The target is a transcriptional repressor from the PVC group.

Target sequence: MLPALSPAETEIVRLVWQLESATVQEICDALPKDRDIAYATVQTLLRRLERKGYVRHKASGKAHVFTAAVKREKVIKQTVLEFVERLFGGDPVPLLLHLADSSDLNPEDVKRLKKSIQDKAE

Starting binder sequence: SLSAEERAALAAARFRRDLRVLRYLAEDAYDSDDEDIAAMDRILLAGFRSGFFRGLVRRVGRPDPDAQ

Here is the predicted structure of the unmutated complex.
């Protein structure tokens, strides 16, 4: 189980998944214009992501190129499982019941989520 | 040692941080080829749209009235 992501780290790793491989500059260029993140901050976040096991890098000429070390799907499942564990003691039923009462959920989607949580990311 | 109010405030702040992460991830899952992930995305986004998570943050941030 990987260490938890911060919101800022999540913003950066999402771009690594989207770009498949990226330099610091390419990540900076892909950030929304209204997102004012300095180049040095992106470097720091990538180093944290690498230390946590989410990305890897290699040299390509004068720049480091970062790629994902874990699949997006694994990270999403892990985040949902940790969320359910913290709030509901690992039982997804209260979350699903509340959401089913308050929105037009597709029953097949509910069945898939319940199964995914119960199967755990082993 | 922290008071009950301080513990509740820190728990709510951590919970808000975790929800921002979850929202970012759910937005990326919207167009996934993996149907289990796409289903997860739709449910999580419904929770954000309905205000369910906002209500949950308020409950987490309330001090336990039985706390000593």
């Amino acid at each position: 189980m990987l260490p938890a992501l911060s919101p800022a780290e999540t913003e950066i790793v999402r771009l690594v998944w989207q770009l498949e491989s990226a330099t610091v500059q390419e990540i900076c260029d892909a950030l929304p214009k209204d997102r004012d993140i300095a180049y040095a901050t992106v470097q720091t976040l990538l180093r944290r992501l690498e230390r946590k096991g989410y990305v890897r890098h290699k040299a390509s000429g004068k720049a480091h190129v970062f790629t994902a070390a874990v699949k997006r799907e694994k990270v999403i499942k892990q985040t949902v499982l940790e969320f359910v564990e913290r709030l509901f003691g690992g039982d997804p039923v209260p979350l699903l019941l509340h959401l089913a009462d308050s929105s037009d959920l597709n029953p097949e989607d509910v069945k898939r989520l319940k199964k995914s949580i119960q199967d755990k990311a082993e | 040692s922290l008071s009950a109010e301080e513990r509740a405030a820190l728990a709510a702040a951590r919970f808000r941080r975790d929800l921002r992460v979850l929202r970012y991830l759910a937005e990326d899952a919207y167009d996934s080829d993996d149907e289990d992930i796409a289903a997860m995305d739709r449910i999580l986004l419904a929770g954000f749209r309905s205000g369910f998570f906002r209500g949950l943050v308020r409950r987490v941030g309330r001090p336990d009235p039985d706390a000593q």

Structures and binding changes alike come from a computational model that judges predicted interfaces; none is measured.

## Design 1

Q: How does the starting binder fare with Arg17→Tyr + Arg20→Ile + Ala39→Asn?

A: It underperforms in silico, so the start remains the current lead. Both binder arginines rest against target Pro7, and Ala39 against target Asp109 and Arg112. The variant cannot be placed reliably, and no single change can be blamed.

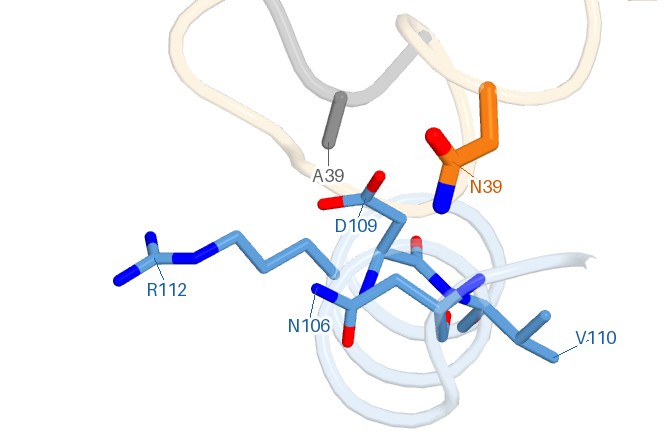
Ala39→Asn overlaid on the earlier pose, with the old side chain gray, the new one orange, and target Asn106, Asp109, Val110 and Arg112 blue. Only one of the repeated predictions is pictured each time, with dashes for its possible hydrogen bonds; the description keeps to bonds found in a majority of the models.

## Design 2

Q: What is the effect of Arg42→Tyr + Phe53→Tyr?

A: The pair is predicted to be deleterious. Binder Arg42 forms a salt bridge with target Asp109, and Phe53 contacts target Phe83. The new pose is uncertain, but losing a charge pair or adding a hydroxyl to a nonpolar contact could be costly.

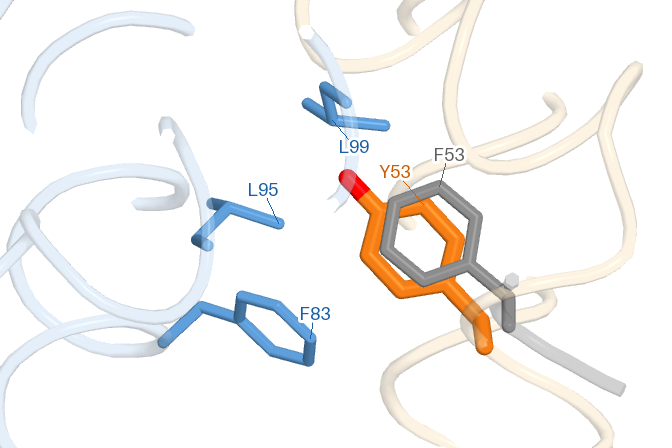
Phe53→Tyr beside target Phe83, Leu95 and Leu99.

## Design 3

Q: Where does Asp28→Tyr + Ile37→His + Ile43→Asn rank?

A: It scores far below the current lead. Binder Asp28 pairs with target Arg14, Ile37 lies against target Glu73 and Lys77, and Ile43 sits among target Leu105, Asp109, Val110 and Leu113. No dependable structure emerges, though removing a salt bridge while making two hydrophobic contacts polar is a plausible cause.

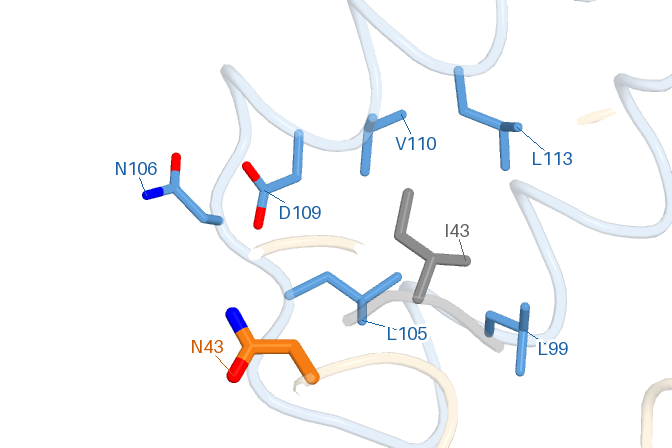
Ile43→Asn overlaid on the earlier pose, near target Leu105, Asp109, Val110 and Leu113.

## Design 4

Q: What happens with Leu25→His + Ala39→Trp + Val60→Ile?

A: These changes are predicted to weaken binding. Leu25, in the binder's first helix, contacts target Thr10, Trp17, Val75, Ile76 and Thr79, whereas binder Val60 has no consistent partner. Histidine may be too polar for that patch, or tryptophan too bulky at 39, but the new arrangement is unresolved.

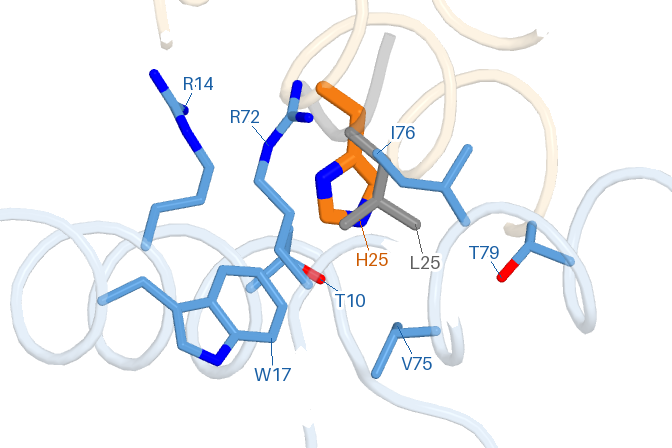
Leu25→His among target Thr10, Trp17, Val75, Ile76 and Thr79.

## Design 5

Q: How does Arg17→Ile + Asp36→Ser + Ala46→Met compare with the current lead?

A: It scores below it. Serine cannot keep binder Asp36's salt bridge to target Arg112, which may contribute. Isoleucine alters the contact with target Pro7, and methionine adds bulk where binder Ala46 only grazes target Ser103 and Leu105. Where the new side chains settle is unclear.

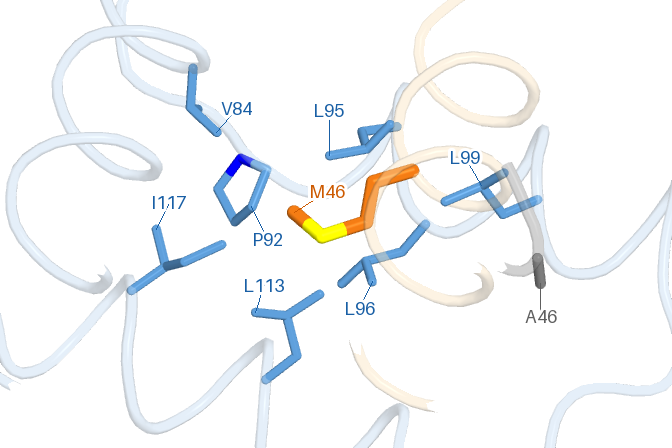
Ala46→Met overlaid on the earlier pose, with target Leu95, Leu96, Leu99 and Leu113.

## Design 6

Q: What does Arg42→Asn + Phe52→Thr do?

A: The combination is predicted to be damaging. Phe52, in the binder's third helix, covers target Leu95, His98 and Leu99. Threonine offers less surface, and asparagine lacks the charge to pair with target Asp109. Either could matter, although there is no trustworthy pose to check.

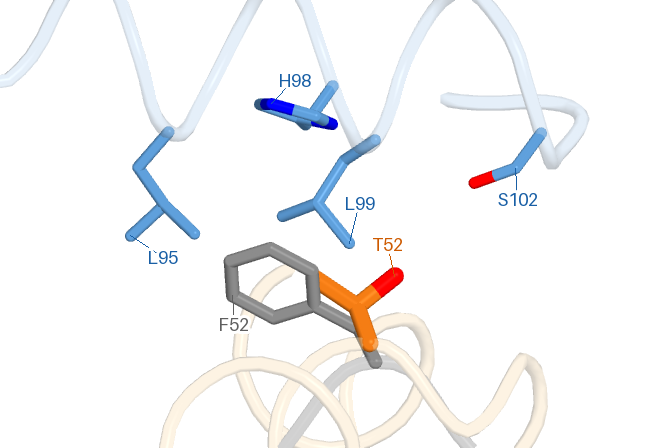
Phe52→Thr near target Leu95, His98, Leu99 and Ser102.

## Design 7

Q: How does Asp28→Lys + Glu35→Leu + Ile43→Thr perform?

A: It underperforms by a wide margin in silico. Replacing binder Glu35 removes a like charge near target Asp109, but Lys28 may repel target Arg14, and Thr43 brings less hydrophobic surface to target Val110 and Leu113. With the pose undetermined, these remain inferences.

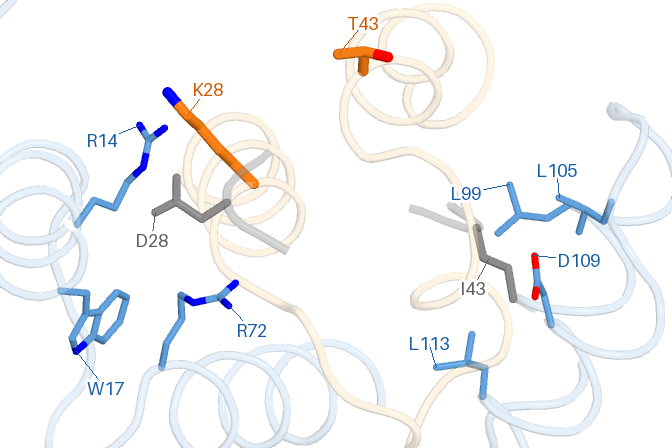
Ile43→Thr and Asp28→Lys overlaid on the earlier pose, with target Arg14, Arg72, Asp109 and Leu113.

## Design 8

Q: What follows from Tyr24→Gln?

A: It is predicted to be neutral and is not kept. The binder's tyrosine lies across target Pro7, Thr10, Glu11 and Arg14. Glutamine retains the Thr10 and Arg14 contacts and hydrogen bonds to Pro7's backbone, while binder Asp28 loses its backbone hydrogen bond to target Arg72. Gains and losses may cancel.

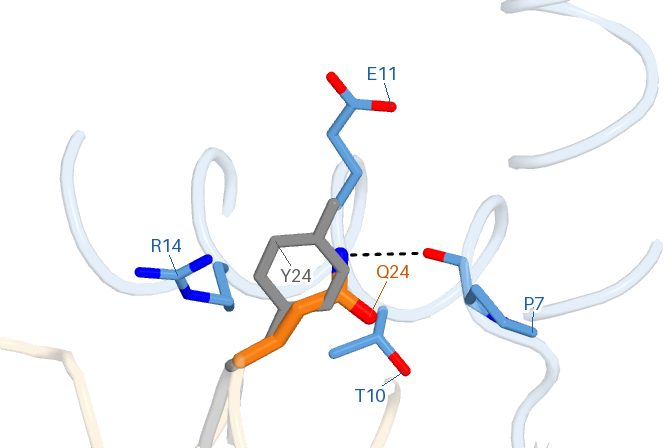
Tyr24→Gln beside target Pro7, Thr10, Glu11 and Arg14.

## Design 9

Q: Where does Asp18→Ser + Ala46→Gly land?

A: The design scores below the current lead. Binder Asp18 forms a salt bridge with target Arg86 that serine cannot reproduce, and glycine may loosen the binder's second helix. The modelled placement is too doubtful to support either explanation.

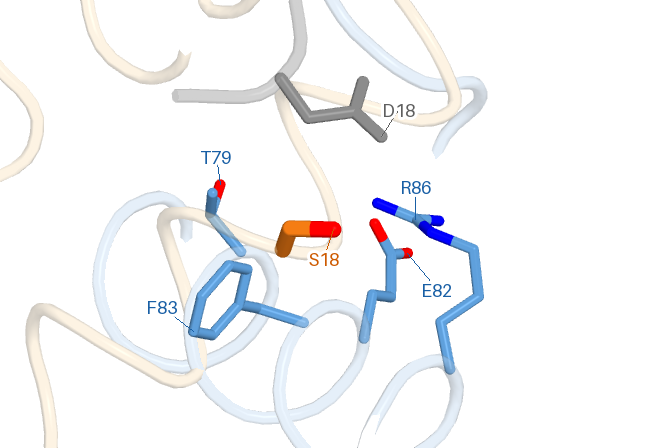
Asp18→Ser overlaid on the earlier pose, near target Thr79, Glu82, Phe83 and Arg86.

## Design 10

Q: What is the result of Asp18→Glu + Arg20→Lys + Ile37→Glu?

A: Binding is predicted to weaken. The first two changes preserve charge near target Arg86 and Pro7, while the third puts an acid where isoleucine meets target Glu73 and Lys77. Repulsion from Glu73 is possible, but the change is not isolated and the pose is unreliable.

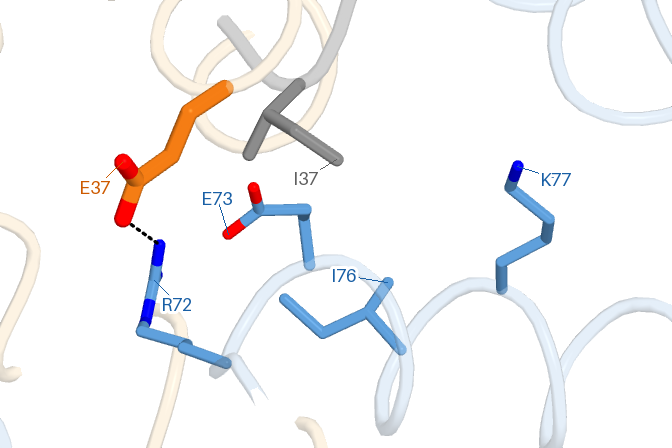
Ile37→Glu near target Arg72, Glu73, Ile76 and Lys77.

## Design 11

Q: How does Phe15→Leu + Arg17→Glu + Tyr24→Gln fare?

A: It outperforms the start in silico and becomes the current lead. Binder Leu15 keeps the contacts with target Phe83 and Leu87, and Glu17 stays on target Pro7. Gln24 trades some packing for hydrogen bonds to target Arg14 and the backbone of Pro7 and Glu11. Binder Met40, Ile43 and Ala46 gain target Leu81, Leu95 and Leu99 respectively, while Phe52 leaves Leu99. Since Tyr24→Gln alone is neutral, the benefit probably needs at least one of its companions.

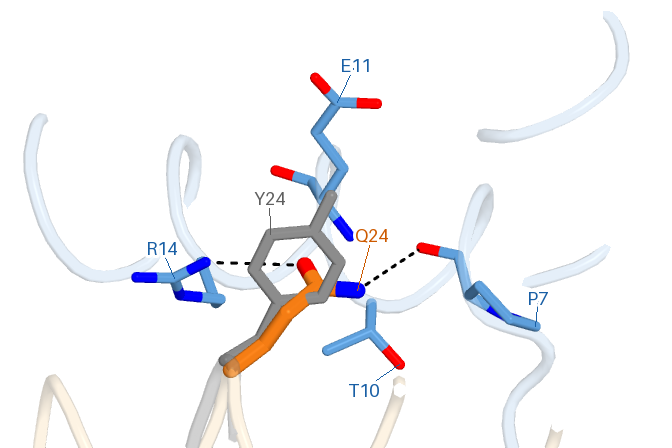
Tyr24→Gln with target Pro7, Thr10, Glu11 and Arg14.

## Design 12

Q: What happens with Ala29→Gly + Ile37→Val?

A: The pair is predicted to be beneficial, and both carry forward. Binder position 29 gives up target Ile76, while Val37 picks it up and keeps target Glu73 and Lys77. Binder Gln24 loses a hydrogen bond to target Arg14. Smaller residues may fit better around Ile76, though neither change is tested alone.

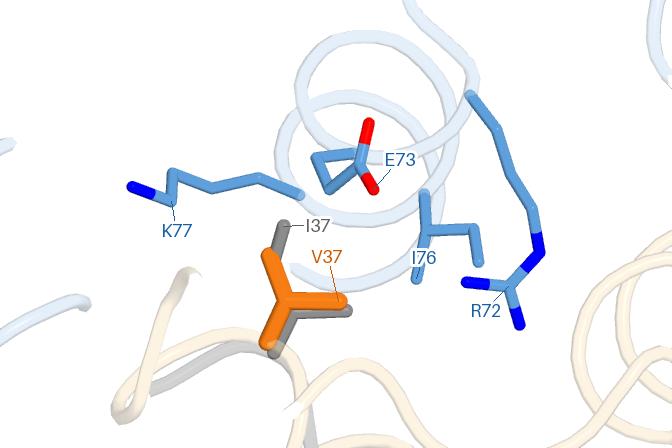
Ile37→Val near target Arg72, Glu73, Ile76 and Lys77.

## Design 13

Q: Where does Asp18→Glu + Gln24→Leu + Leu44→Met rank?

A: It scores above the current lead and replaces it. Binder Glu18 keeps the salt bridge to target Arg86 but leaves Phe83, and Met44 stays on target Val80. Leu24 adds packing against target Pro7 and Glu11, though this model lacks the backbone hydrogen bond to target Arg14. Binder Asp28 gains a salt bridge with target Arg72, which may also help.

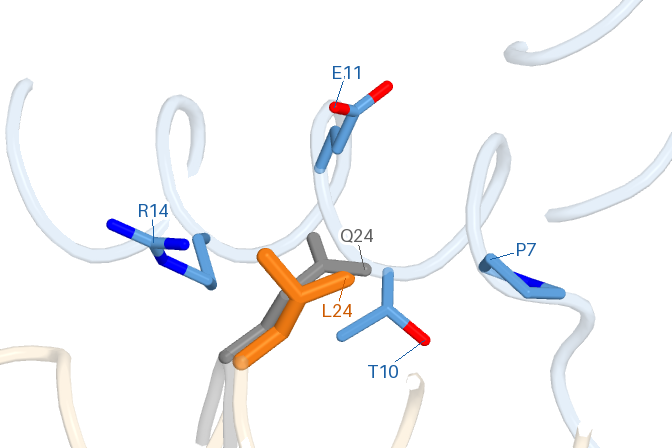
Gln24→Leu beside target Pro7, Thr10, Glu11 and Arg14.

## Design 14

Q: What is the effect of Asp41→Ser?

A: It is predicted to strengthen binding and joins the current lead. This second-helix position gives up a salt bridge with target Arg72, and serine only brushes target Ile76, so its own contacts do not explain the gain. Neighbors may settle better: binder Asp28 gains a backbone hydrogen bond to Arg72 and Ile43 reaches target Val110, although the first helix loses some packing.

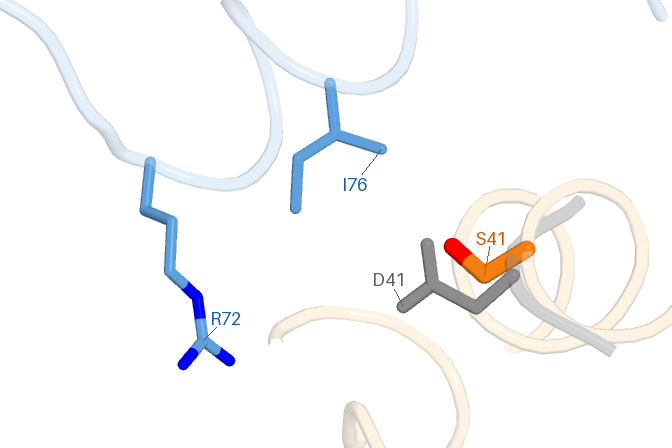
Asp41→Ser near target Arg72 and Ile76.

## Design 15

Q: What does Phe53→Ile do?

A: The change is predicted to be deleterious and is dropped. Binder Phe53 leans on target Phe83, whereas isoleucine finds no lasting contact. Binder Ala46, Ser50 and Phe52 also lose contacts with target Leu99, His98 and Pro94 respectively, suggesting that the ring helps seat this region.

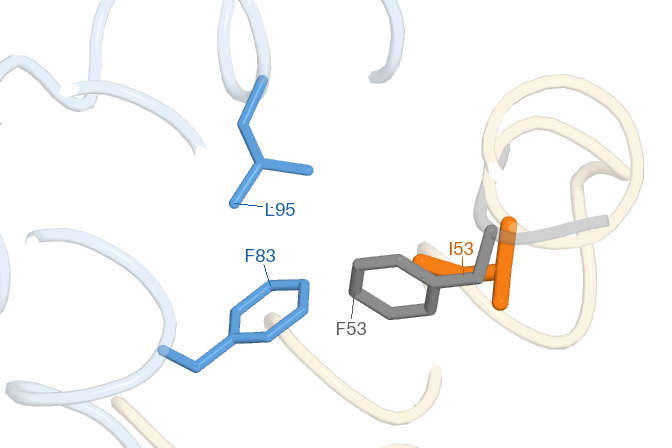
Phe53→Ile beside target Phe83 and Leu95.

## Design 16

Q: How does Ala39→Ser + Ser50→Asp perform?

A: It scores about level with the current lead, which stays. Binder Ser39 keeps alanine's contacts and adds a hydrogen bond to target Asp109. Position 50 switches its hydrogen bond from target His98 to Ser102 and touches Leu99, while binder Leu15 loses target Leu87. The exchanges appear to balance.

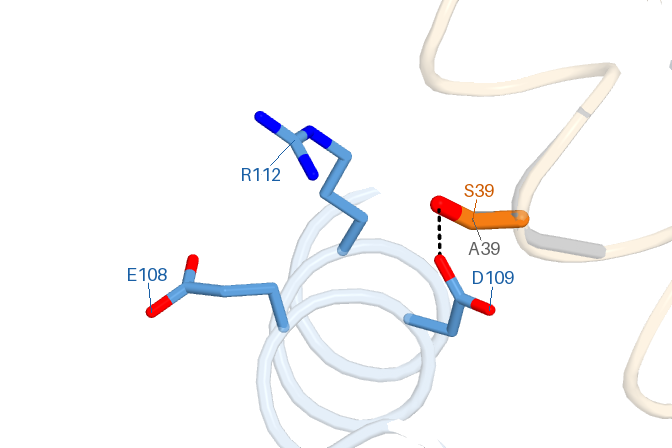
Ala39→Ser near target Glu108, Asp109 and Arg112.

## Design 17

Q: What follows from Arg14→Thr + Leu24→Lys + Val37→Lys in the binder?

A: The set is predicted to be severely damaging and is not kept. Binder Arg14 has no stable partner, but Leu24 contacts target Thr10 and Arg14, and Val37 contacts target Glu73, Ile76 and Lys77. Each lysine could therefore meet a positive charge, though the model gives no credible pose.

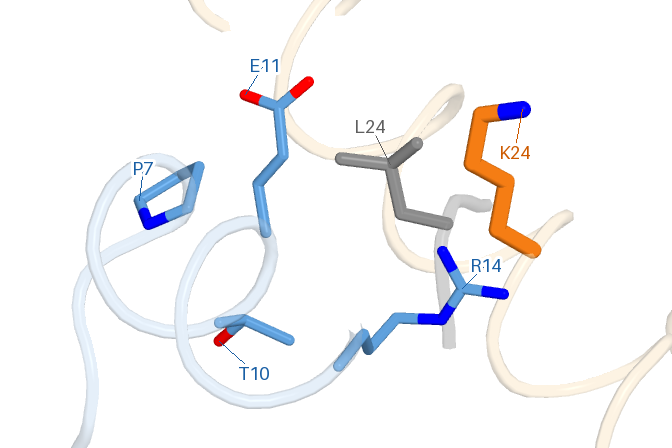
Leu24→Lys with target Pro7, Thr10, Glu11 and Arg14.

## Design 18

Q: What is the result of Arg20→Leu?

A: It is predicted to be tolerated, with no clear gain, so the current lead stands. Leucine rests on target Pro7 as arginine does, and binder Leu56 gains target Leu87. The Pro7 contact seems not to require a charge.

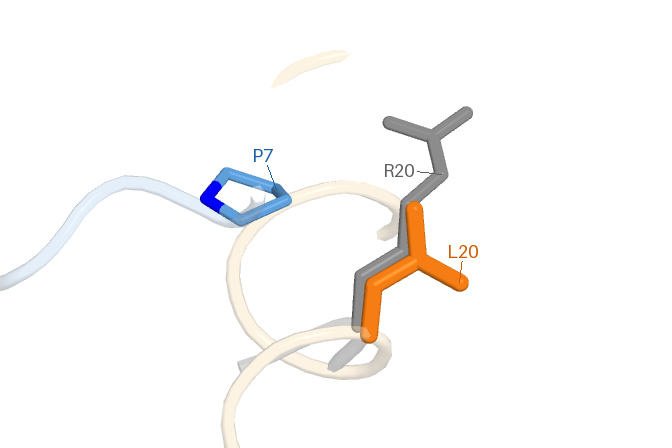
Arg20→Leu beside target Pro7.

## Design 19

Q: How does Val21→Gln + Met44→Leu + Phe52→Tyr fare?

A: It underperforms the current lead in silico. Binder Val21 nestles against target Leu5, Ser6, Pro7 and Thr10; glutamine exchanges part of that packing for hydrogen bonds to Thr10 and Leu5's backbone. Binder Arg20 and Leu24 lose target Pro7 and Thr10 respectively, Tyr52 loses target Pro94, and Leu44 keeps target Val80. The lost packing may outweigh the new bonds.

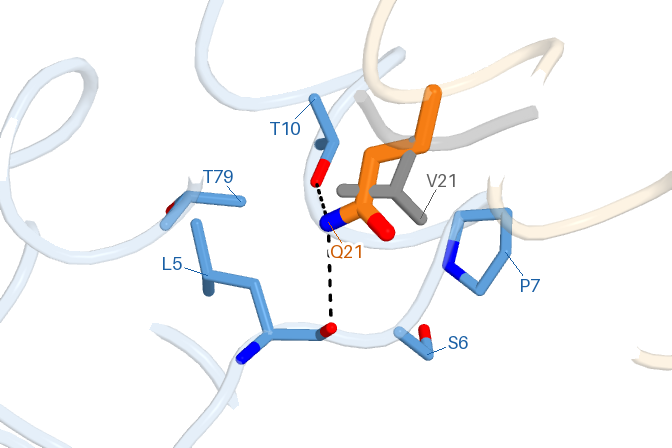
Val21→Gln among target Leu5, Ser6, Pro7 and Thr10.

## What the predictions favor

Design 14 is the best overall and scores far above the start. It carries Phe15→Leu + Arg17→Glu + Asp18→Glu + Tyr24→Leu + Ala29→Gly + Ile37→Val + Asp41→Ser + Leu44→Met.

Final binder sequence: SLSAEERAALAAARLREELRVLRLLAEDGYDSDDEDVAAMSRIMLAGFRSGFFRGLVRRVGRPDPDAQ

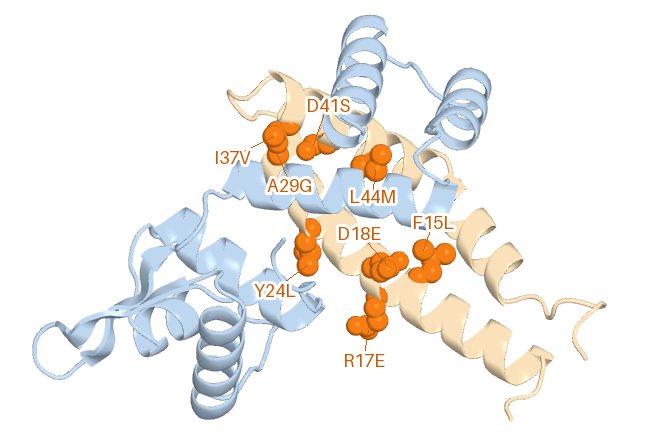
The final complex, with the target pale blue, the binder pale orange and side chains that differ from the start as orange spheres.

The predictions favor a hydrophobic face spanning three binder helices. In the first, Val21, Leu24 and Leu25 gather around target Thr10, while Leu15, Leu19 and Leu22 cover the patch formed by target Val80, Phe83 and Leu87. In the second, Val37 meets target Ile76, Met40 and Met44 meet target Val80, and Ile43 reaches target Leu96, Val110 and Leu113. In the third, phenylalanines suit position 52, against target Phe88, Pro94, Leu95 and His98, and position 53, against target Phe83.

Around that face, the favored designs match charges: binder acids at 18, 28 and 36 pair with target Arg86, Arg14 and Arg112, and binder Arg42 with target Asp109. Not every salt bridge helps, since serine scores above aspartate at 41. Position 20 accepts arginine or leucine, and 39 accepts alanine or serine.

The clearest change to avoid is Phe53→Ile, which is tested alone. With less certainty, because they come in groups, the predictions also disfavor polar replacements at binder positions 21, 25, 43 and 52, lysine at 24, either charge at 37, and removal of the matched charges.